Interviewer: An arginine stands out at this site on Protein ApaG, the only positive side chain on a surface of strands, loops and a little helix. ApaG is our target, and the binder is a nanobody.

Target sequence: MSKDNIDIDVKTQYLAAQSSPEQQQYVFAYTITITNNGSQPVQLLNREWRITDADTKVTRVAGDGVVGQQPQIAPGESFSYTSGTVLATPVGTMEGYYGMTAEDGEAYRVAIPSFRLAVPNILH

Starting binder: QLQLVESGGGLVQAGGSLRLSCTASGSTINMGWFRQGPGKEREFVAVINWDGSITYYVDSVKGRFTISRDNAKNTLYLQMNSLKSEDTAVYYCAATDFSSPDPAYWGKGTRVTVSS

Predicted complex (target, then binder):
């Protein structure tokens, strides 16, 4: 199915130099790679995020595009971008959706699998 | 607040080259260039991520423009080669903060004019 042939890969990094643990500010970068394994071009329109910290506080973020773009991703091609988030705890999770359109103009969502953000070498 | 200051714009003949610079007052994840030509909407030109491992260009500048950054100087560059009259625009530096992929900070722009 062309709509379900979008693969999402996530790579995370703790940015210690930008963080202030004594002020409960833990900065993370994440790099998303979106690969179109389908047969038709797709366009990323928007994103929605649910960000959950270790105290179970949920923050929701949404917006149009990413990094000033609404990229069109051709079959067999990938689009990657890096962004960040600030957690109040040294561990948390992110999950969400990208809003997409296919060549026929039909809008649909692609799930972003839940991924963990954690300060390295943290116990529990 | 992150401050962005562009420089390097000017008048250049078609086929020529210019190098734009943008100095940021602090670090950021993504930096990029946008431009607005006469009578046009502002358009994306190029973007580079934190460590330079990811770059993208609008199709019309691929192979002619090169985006780069020097994080030690908090400076973004755009090397523009083989310039064409349609590259005439005000070029804006943009950056994201550490909590969103949206461009959050903008410079005032630097003007590039390409004469035939």
């Amino acid at each position: 199915m062309s709509k379900d042939n979008i693969d999402i890969d996530v790579k995370t990094q703790y940015l210690a130099a930008q963080s202030s643990p004594e002020q409960q500010q833990y900065v993370f970068a994440y790099t998303i790679t979106i690969t179109n394994n389908g047969s038709q071009p797709v366009q990323l329109l928007n994103r929605e995020w649910r960000i959950t910290d270790a105290d179970t506080k949920v923050t929701r973020v949404a917006g149009d595009g990413v990094v000033g773009q609404q990229p069109q991703i051709a079959p067999g091609e990938s689009f990657s971008y890096t962004s960040g988030t600030v957690l109040a705890t040294p561990v948390g999770t992110m999950e969400g959706y990208y809003g997409m359109t296919a060549e026929d103009g039909e809008a649909y969502r692609v799930a972003i699998p839940s991924f963990r953000l954690a300060v390295p070498n943290i116990l529990h | 607040q992150l401050q962005l200051v562009e420089s390097g714009g000017g008048l250049v003949q078609a086929g020529g080259s210019l190098r734009l610079s943008c100095t940021a007052s602090g670090s950021t994840i993504n930096m990029g260039w946008f431009r607005q030509g006469p009578g046009k909407e502002r358009e994306f030109v190029a973007v580079i991520n934190w460590d330079g491992s990811i770059t993208y260009y609008v199709d019309s500048v691929k192979g002619r423009f090169t985006i780069s950054r020097d994080n030690a100087k908090n400076t973004l560059y755009l090397q523009m080669n083989s310039l064409k009259s349609e590259d005439t625009a005000v070029y804006y530096c943009a950056a994201t903060d550490f909590s969103s992929p949206d461009p959050a900070y903008w410079g005032k722009g630097t003007r590039v004019t390409v004469s035939s």

How do they meet?

Designer: Binder D102 forms a salt bridge with that arginine, target R47, while binder F98 and P101 pack against the target and hydrogen-bond to its backbone. The structures and every effect on binding come from computer predictions, not measurements. Numbering is sequential along each chain, with no antibody scheme.

Interviewer: What do the binder mutations S100E and P101G do?

Designer: Computed binding goes down, so the start remains our working design. In the binder's third loop, P101 nestles against target R47, V66, Y81 and S83 and shares a backbone hydrogen bond with V67. Glycine only grazes target R47 and V61, and the glutamate makes no salt bridge. Losing the rigid proline ring is a plausible cause.

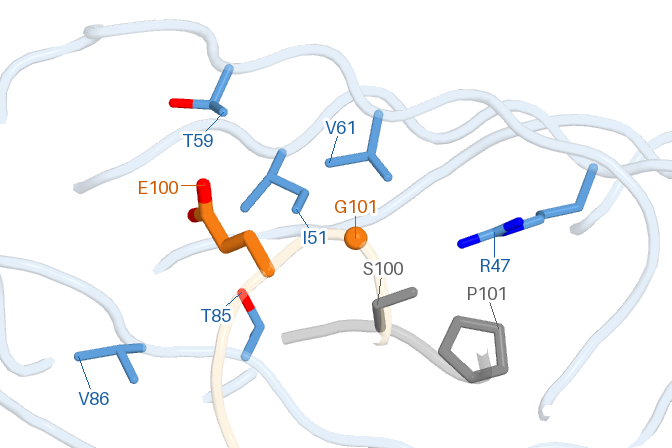
S100E and P101G near target R47 and V61, with the old binder laid onto the new pose, old side chains gray, new ones orange and target residues blue. These views use one predicted model apiece and draw its polar contacts as dashes; the discussion ignores those that don't recur across predictions.

Interviewer: How about W50Q with F98S?

Designer: The predicted effect is strongly negative, and no reliable pose emerges. Binder W50, in the second loop, only brushes target Q18, but F98 lies against target L15, Q18 and V27. Serine is probably too small and polar for that largely greasy patch, though the mutations aren't separated.

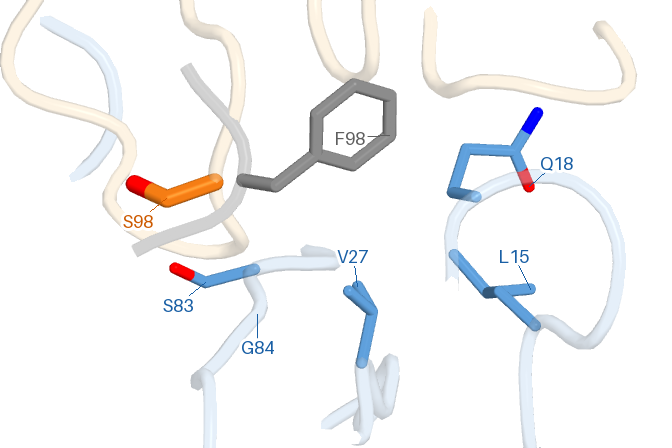
F98S laid onto the earlier pose, beside target L15, Q18 and V27.

Interviewer: And N49D with W50Y?

Designer: Computed binding goes up, and both mutations enter the working design. Binder D49 keeps the asparagine's hydrogen bond to target T82 and adds packing there. Y50 hydrogen-bonds to target Q13 and rests on A29 and T82. The slimmer ring may fit this strand surface better than tryptophan, but either mutation could supply the gain.

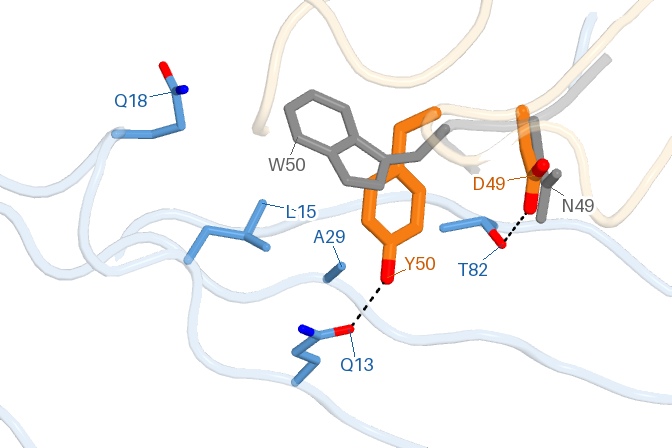
N49D and W50Y with target Q13, A29 and T82.

Interviewer: What happens with I54S and S100G?

Designer: Predicted binding falls sharply, leaving no dependable pose. In the working design, binder I54 covers target S80 and Y81, and binder S100 hydrogen-bonds to target R47. The mutations remove a hydrophobic side chain and the hydroxyl at 100, and either loss could matter.

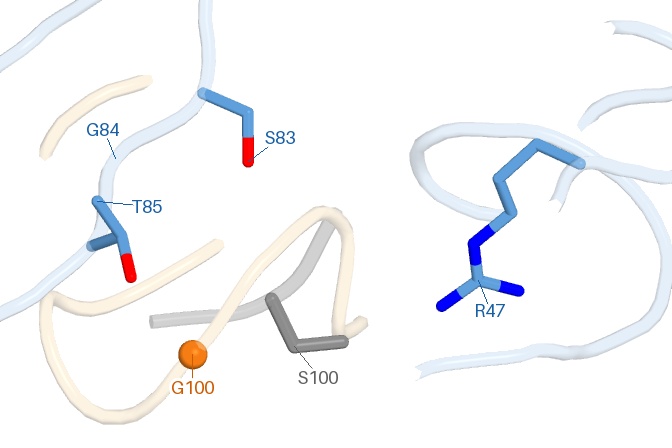
S100G near target R47, S83 and G84.

Interviewer: What about V47T and P101L?

Designer: The predicted effect is large and negative, and the binder can't be placed with confidence. Its framework residue V47 hardly reaches target Q69, so I suspect position 101 more. Leucine is hydrophobic but lacks the compact ring that sits between target R47 and Y81.

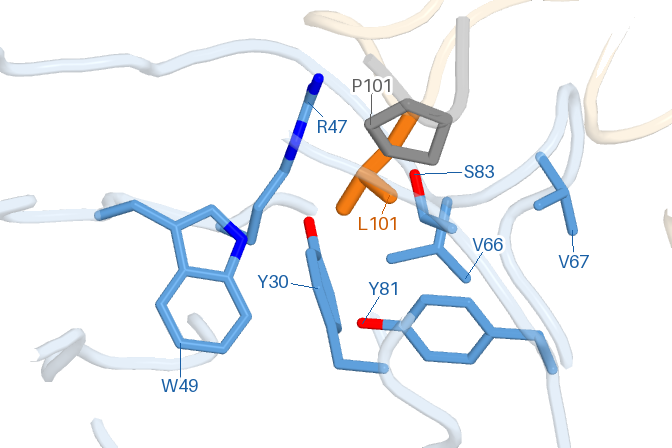
P101L among target R47, V66, Y81 and S83.

Interviewer: How does the design with Y50F and F98M fare?

Designer: Its computed binding goes down. Binder F50 packs against target Q13, A29 and T82, but has no hydroxyl for the bond to Q13. M98 retains the backbone hydrogen bond to target T85 and contact with Q18 and V27, yet loses L15. Both conservative swaps give something up.

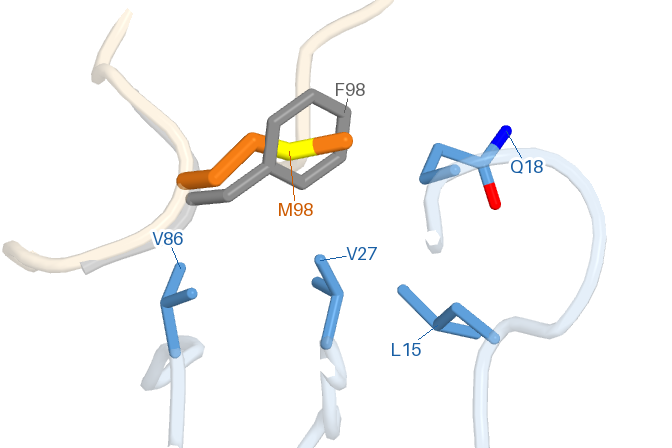
F98M beside target L15, Q18 and V27.

Interviewer: And N30S together with Y56M?

Designer: That pair has a negative predicted effect. In the binder's first loop, serine preserves N30's hydrogen bond to the backbone of target T82. Methionine at binder 56 still touches target F79 but drops tyrosine's bond to the S80 backbone, which may be the cost. Among other shifts, binder Y50 loses its bond to target Q13.

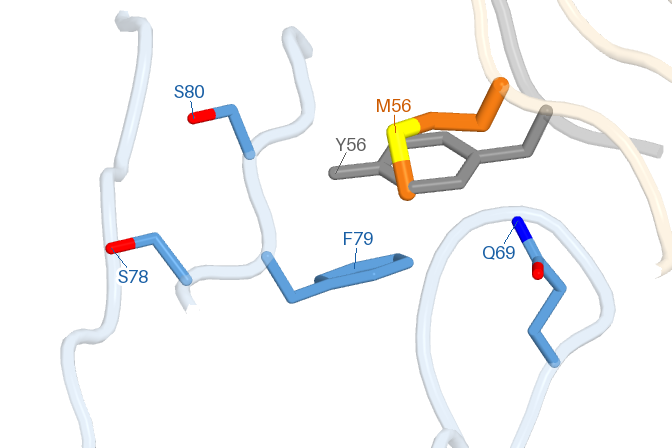
Y56M near target F79 and S80.

Interviewer: What comes of F98L and D102E?

Designer: Computed binding declines. Binder L98 keeps the backbone bond to target T85 and packing on V27, but no longer reaches L15 or Q18. E102 maintains the salt bridge with target R47. That points toward the smaller side chain at 98, although binder P101 also loses contact with target Y81.

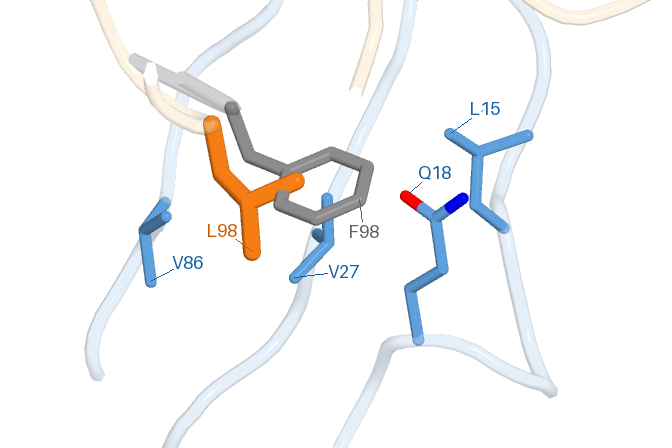
F98L with target L15, Q18 and V27.

Interviewer: Suppose the mutations are S27M and D102Q?

Designer: Computed binding goes down steeply. Neutral Q102 on the binder cannot form the salt bridge and merely skims target R47 and D64. In the first loop, M27 trades serine's hydrogen bond to target Q18 for packing. The missing charge is a likely cause, but both polar losses could contribute.

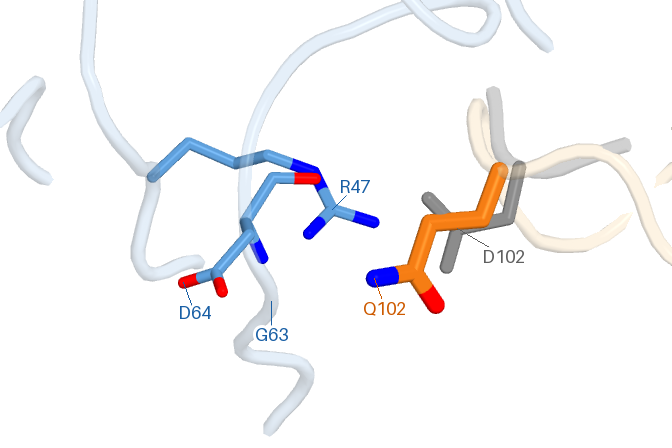
D102Q near target R47 and D64.

Interviewer: What do P101A and P103Q give?

Designer: A negative predicted effect. Binder A101 leaves the proline's niche, touching target V61 and using its backbone to bond with R47 and G84 instead of V67. Q103 gives up packing on target G68. Without its prolines, the loop seems to settle into a less favorable arrangement.

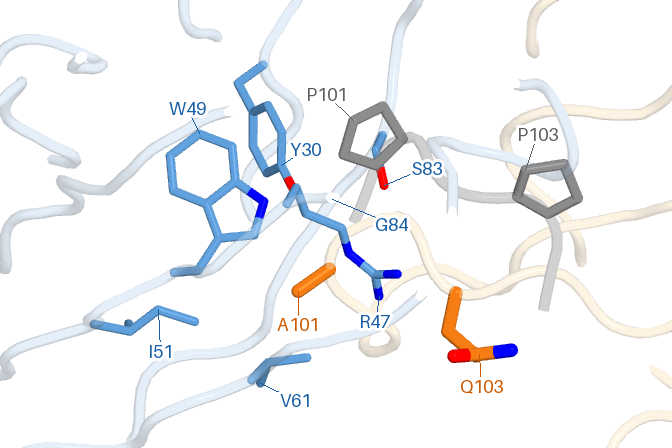
P101A and P103Q near target R47, V61 and G84, with the old binder laid onto the new pose.

Interviewer: How about D49N with D102F?

Designer: Predicted binding drops a long way, with no trustworthy pose. Asparagine at binder 49 already bonds to target T82 in the starting design, so the reversion seems the milder change. Phenylalanine at 102 removes the charge that pairs with target R47.

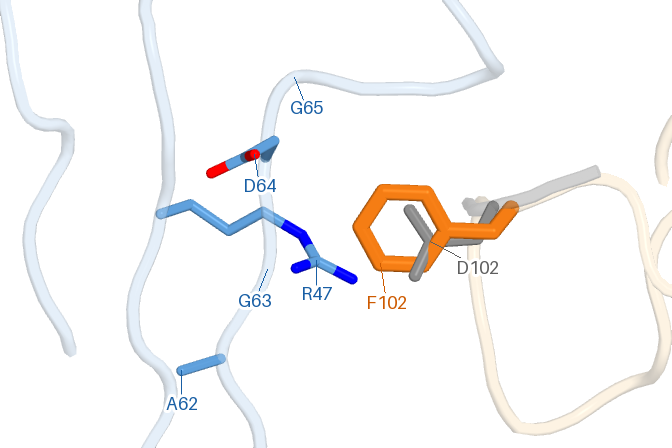
D102F beside target R47 and D64.

Interviewer: And P101K with D102Y?

Designer: The predicted effect is again strongly negative, and the pose is unresolved. Lysine replaces the binder's close-fitting proline with a positive charge near target R47, while tyrosine removes that arginine's acidic partner. Repulsion and lost packing are both reasonable guesses.

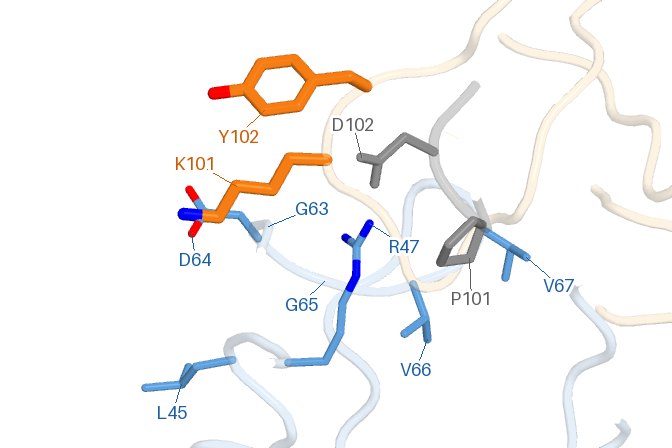
P101K and D102Y laid onto the earlier pose, near target R47, V66 and V67.

Interviewer: Where do Y50M and D102W lead?

Designer: To much lower computed binding and no convincing placement. Methionine lacks the ring and hydroxyl that binder Y50 presents to target A29, T82 and Q13. Tryptophan can stack on arginine in principle, but no design here with an aromatic at 102 suggests that this replaces the salt bridge.

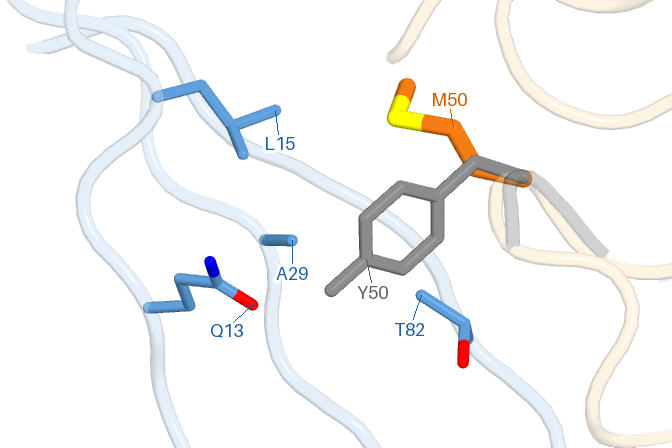
Y50M laid onto the earlier pose, with target Q13, A29 and T82.

Interviewer: What about I54L and P103G?

Designer: Computed binding goes far down, and the pose moves. Binder L54 has no stable contact where isoleucine meets target S80 and Y81, and G103 lets go of target G68. Binder D49 also loses its bond to target T82. Altered branching at 54 or a looser third loop could explain the movement.

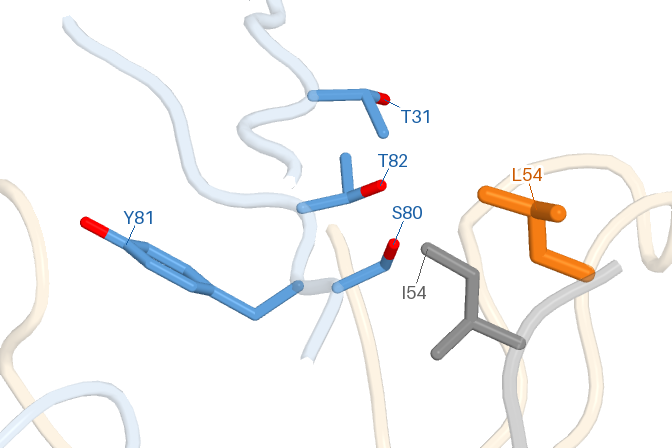
I54L near target S80, Y81 and T82.

Interviewer: How do I29L and I54Q turn out?

Designer: Heavily negative in the prediction. In the binder's first loop, L29 keeps target S83 but loses T82, while Q54 keeps target S80 but loses Y81. Binder D49 comes away from target T82 as well. Isoleucine's shape may help seat the binder along this strand.

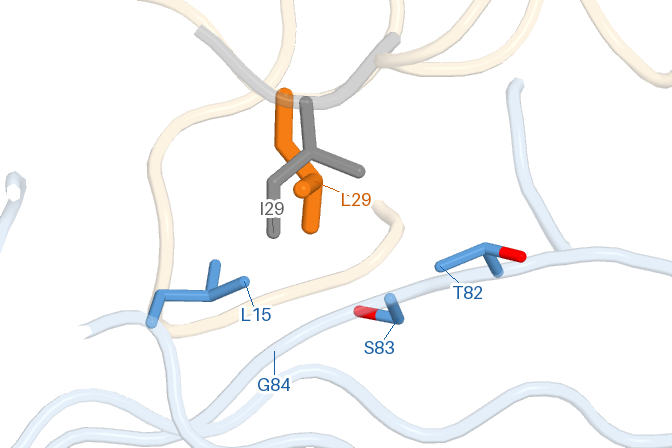
I29L beside target T82 and S83.

Interviewer: And Y50W with I54S?

Designer: There is a large fall in computed binding. Binder W50 bonds to and packs against target T82, leaving Q13 and A29, while binder D49 loses its hold on that threonine. S54 gains a bond to the backbone of target S80 but gives up Y81. The new hydrogen bonds apparently don't repay the losses.

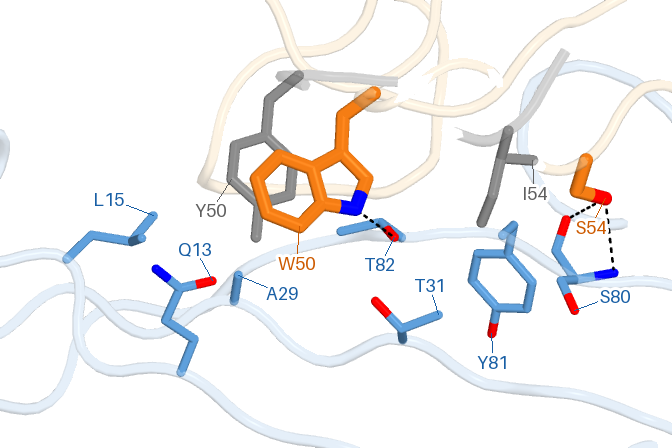
Y50W and I54S with target Q13, A29, S80, Y81 and T82.

Interviewer: What is the effect of D49S and A104Y?

Designer: Predicted binding goes down markedly, with no reliable pose. Serine may serve target T82 less well than binder D49 does. A104, in the binder's third loop, has no lasting target contact, so the contacts can't say what tyrosine does there.

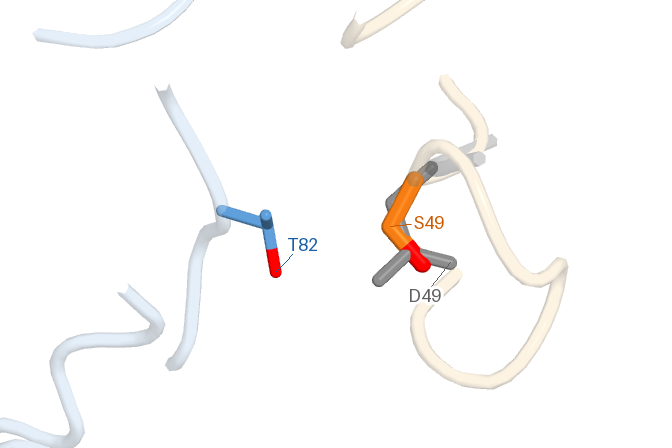
D49S next to target T82.

Interviewer: What about P103F and A104S?

Designer: The predicted effect is positive, and both join the working design. Binder F103 lies across target V67 and G68, where the proline touches only G68, and S104 makes no stable contact. Binder Y56 gains target Q69, though D49 and Y50 lose packing on target T82 and A29, respectively. A broad ring plausibly suits the flat surface at a glycine, but its contribution isn't isolated.

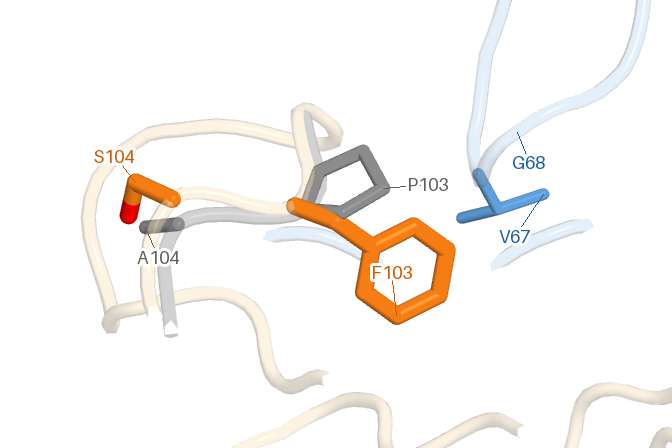
P103F and A104S with target V67 and G68.

Interviewer: Which design is best overall?

Designer: The one carrying N49D, W50Y, P103F and A104S. Its computed binding is far above the start's, and its interface is predicted with confidence.

Final binder: QLQLVESGGGLVQAGGSLRLSCTASGSTINMGWFRQGPGKEREFVAVIDYDGSITYYVDSVKGRFTISRDNAKNTLYLQMNSLKSEDTAVYYCAATDFSSPDFSYWGKGTRVTVSS

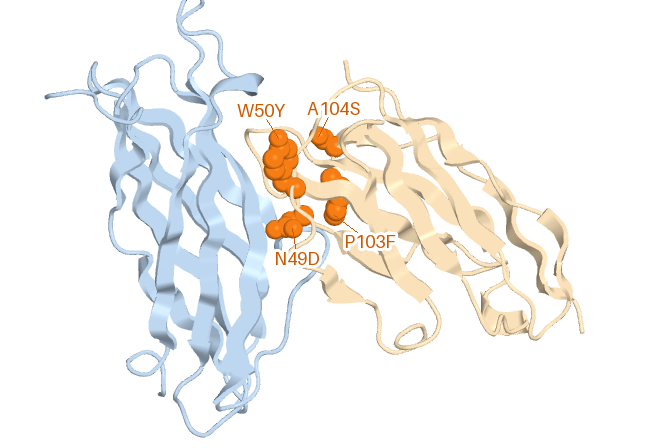
The whole final complex, with the target pale blue, the binder pale orange and side chains that differ from the start as orange spheres.

Interviewer: So what does this target want from a binder?

Designer: The predictions favor a third loop with phenylalanine at 98 for target L15, Q18 and V27, proline at 101 for the niche by target V66 and Y81, and aspartate at 102 for target R47. Phenylalanine at 103, accompanied by serine at 104, covers target V67 and G68.

Along the target strand from F79 to S83, they favor binder isoleucines at 29 and 54, with hydrogen bonds from N30, D49 and Y56. Tyrosine is the preferred residue at binder 50, although it isn't among the final design's firm contacts.

They argue against removing the charge at 102, replacing the proline at 101, shrinking the ring at 98 or exchanging those isoleucines, even for leucine. Because the mutations come in pairs, each single-position preference remains an inference.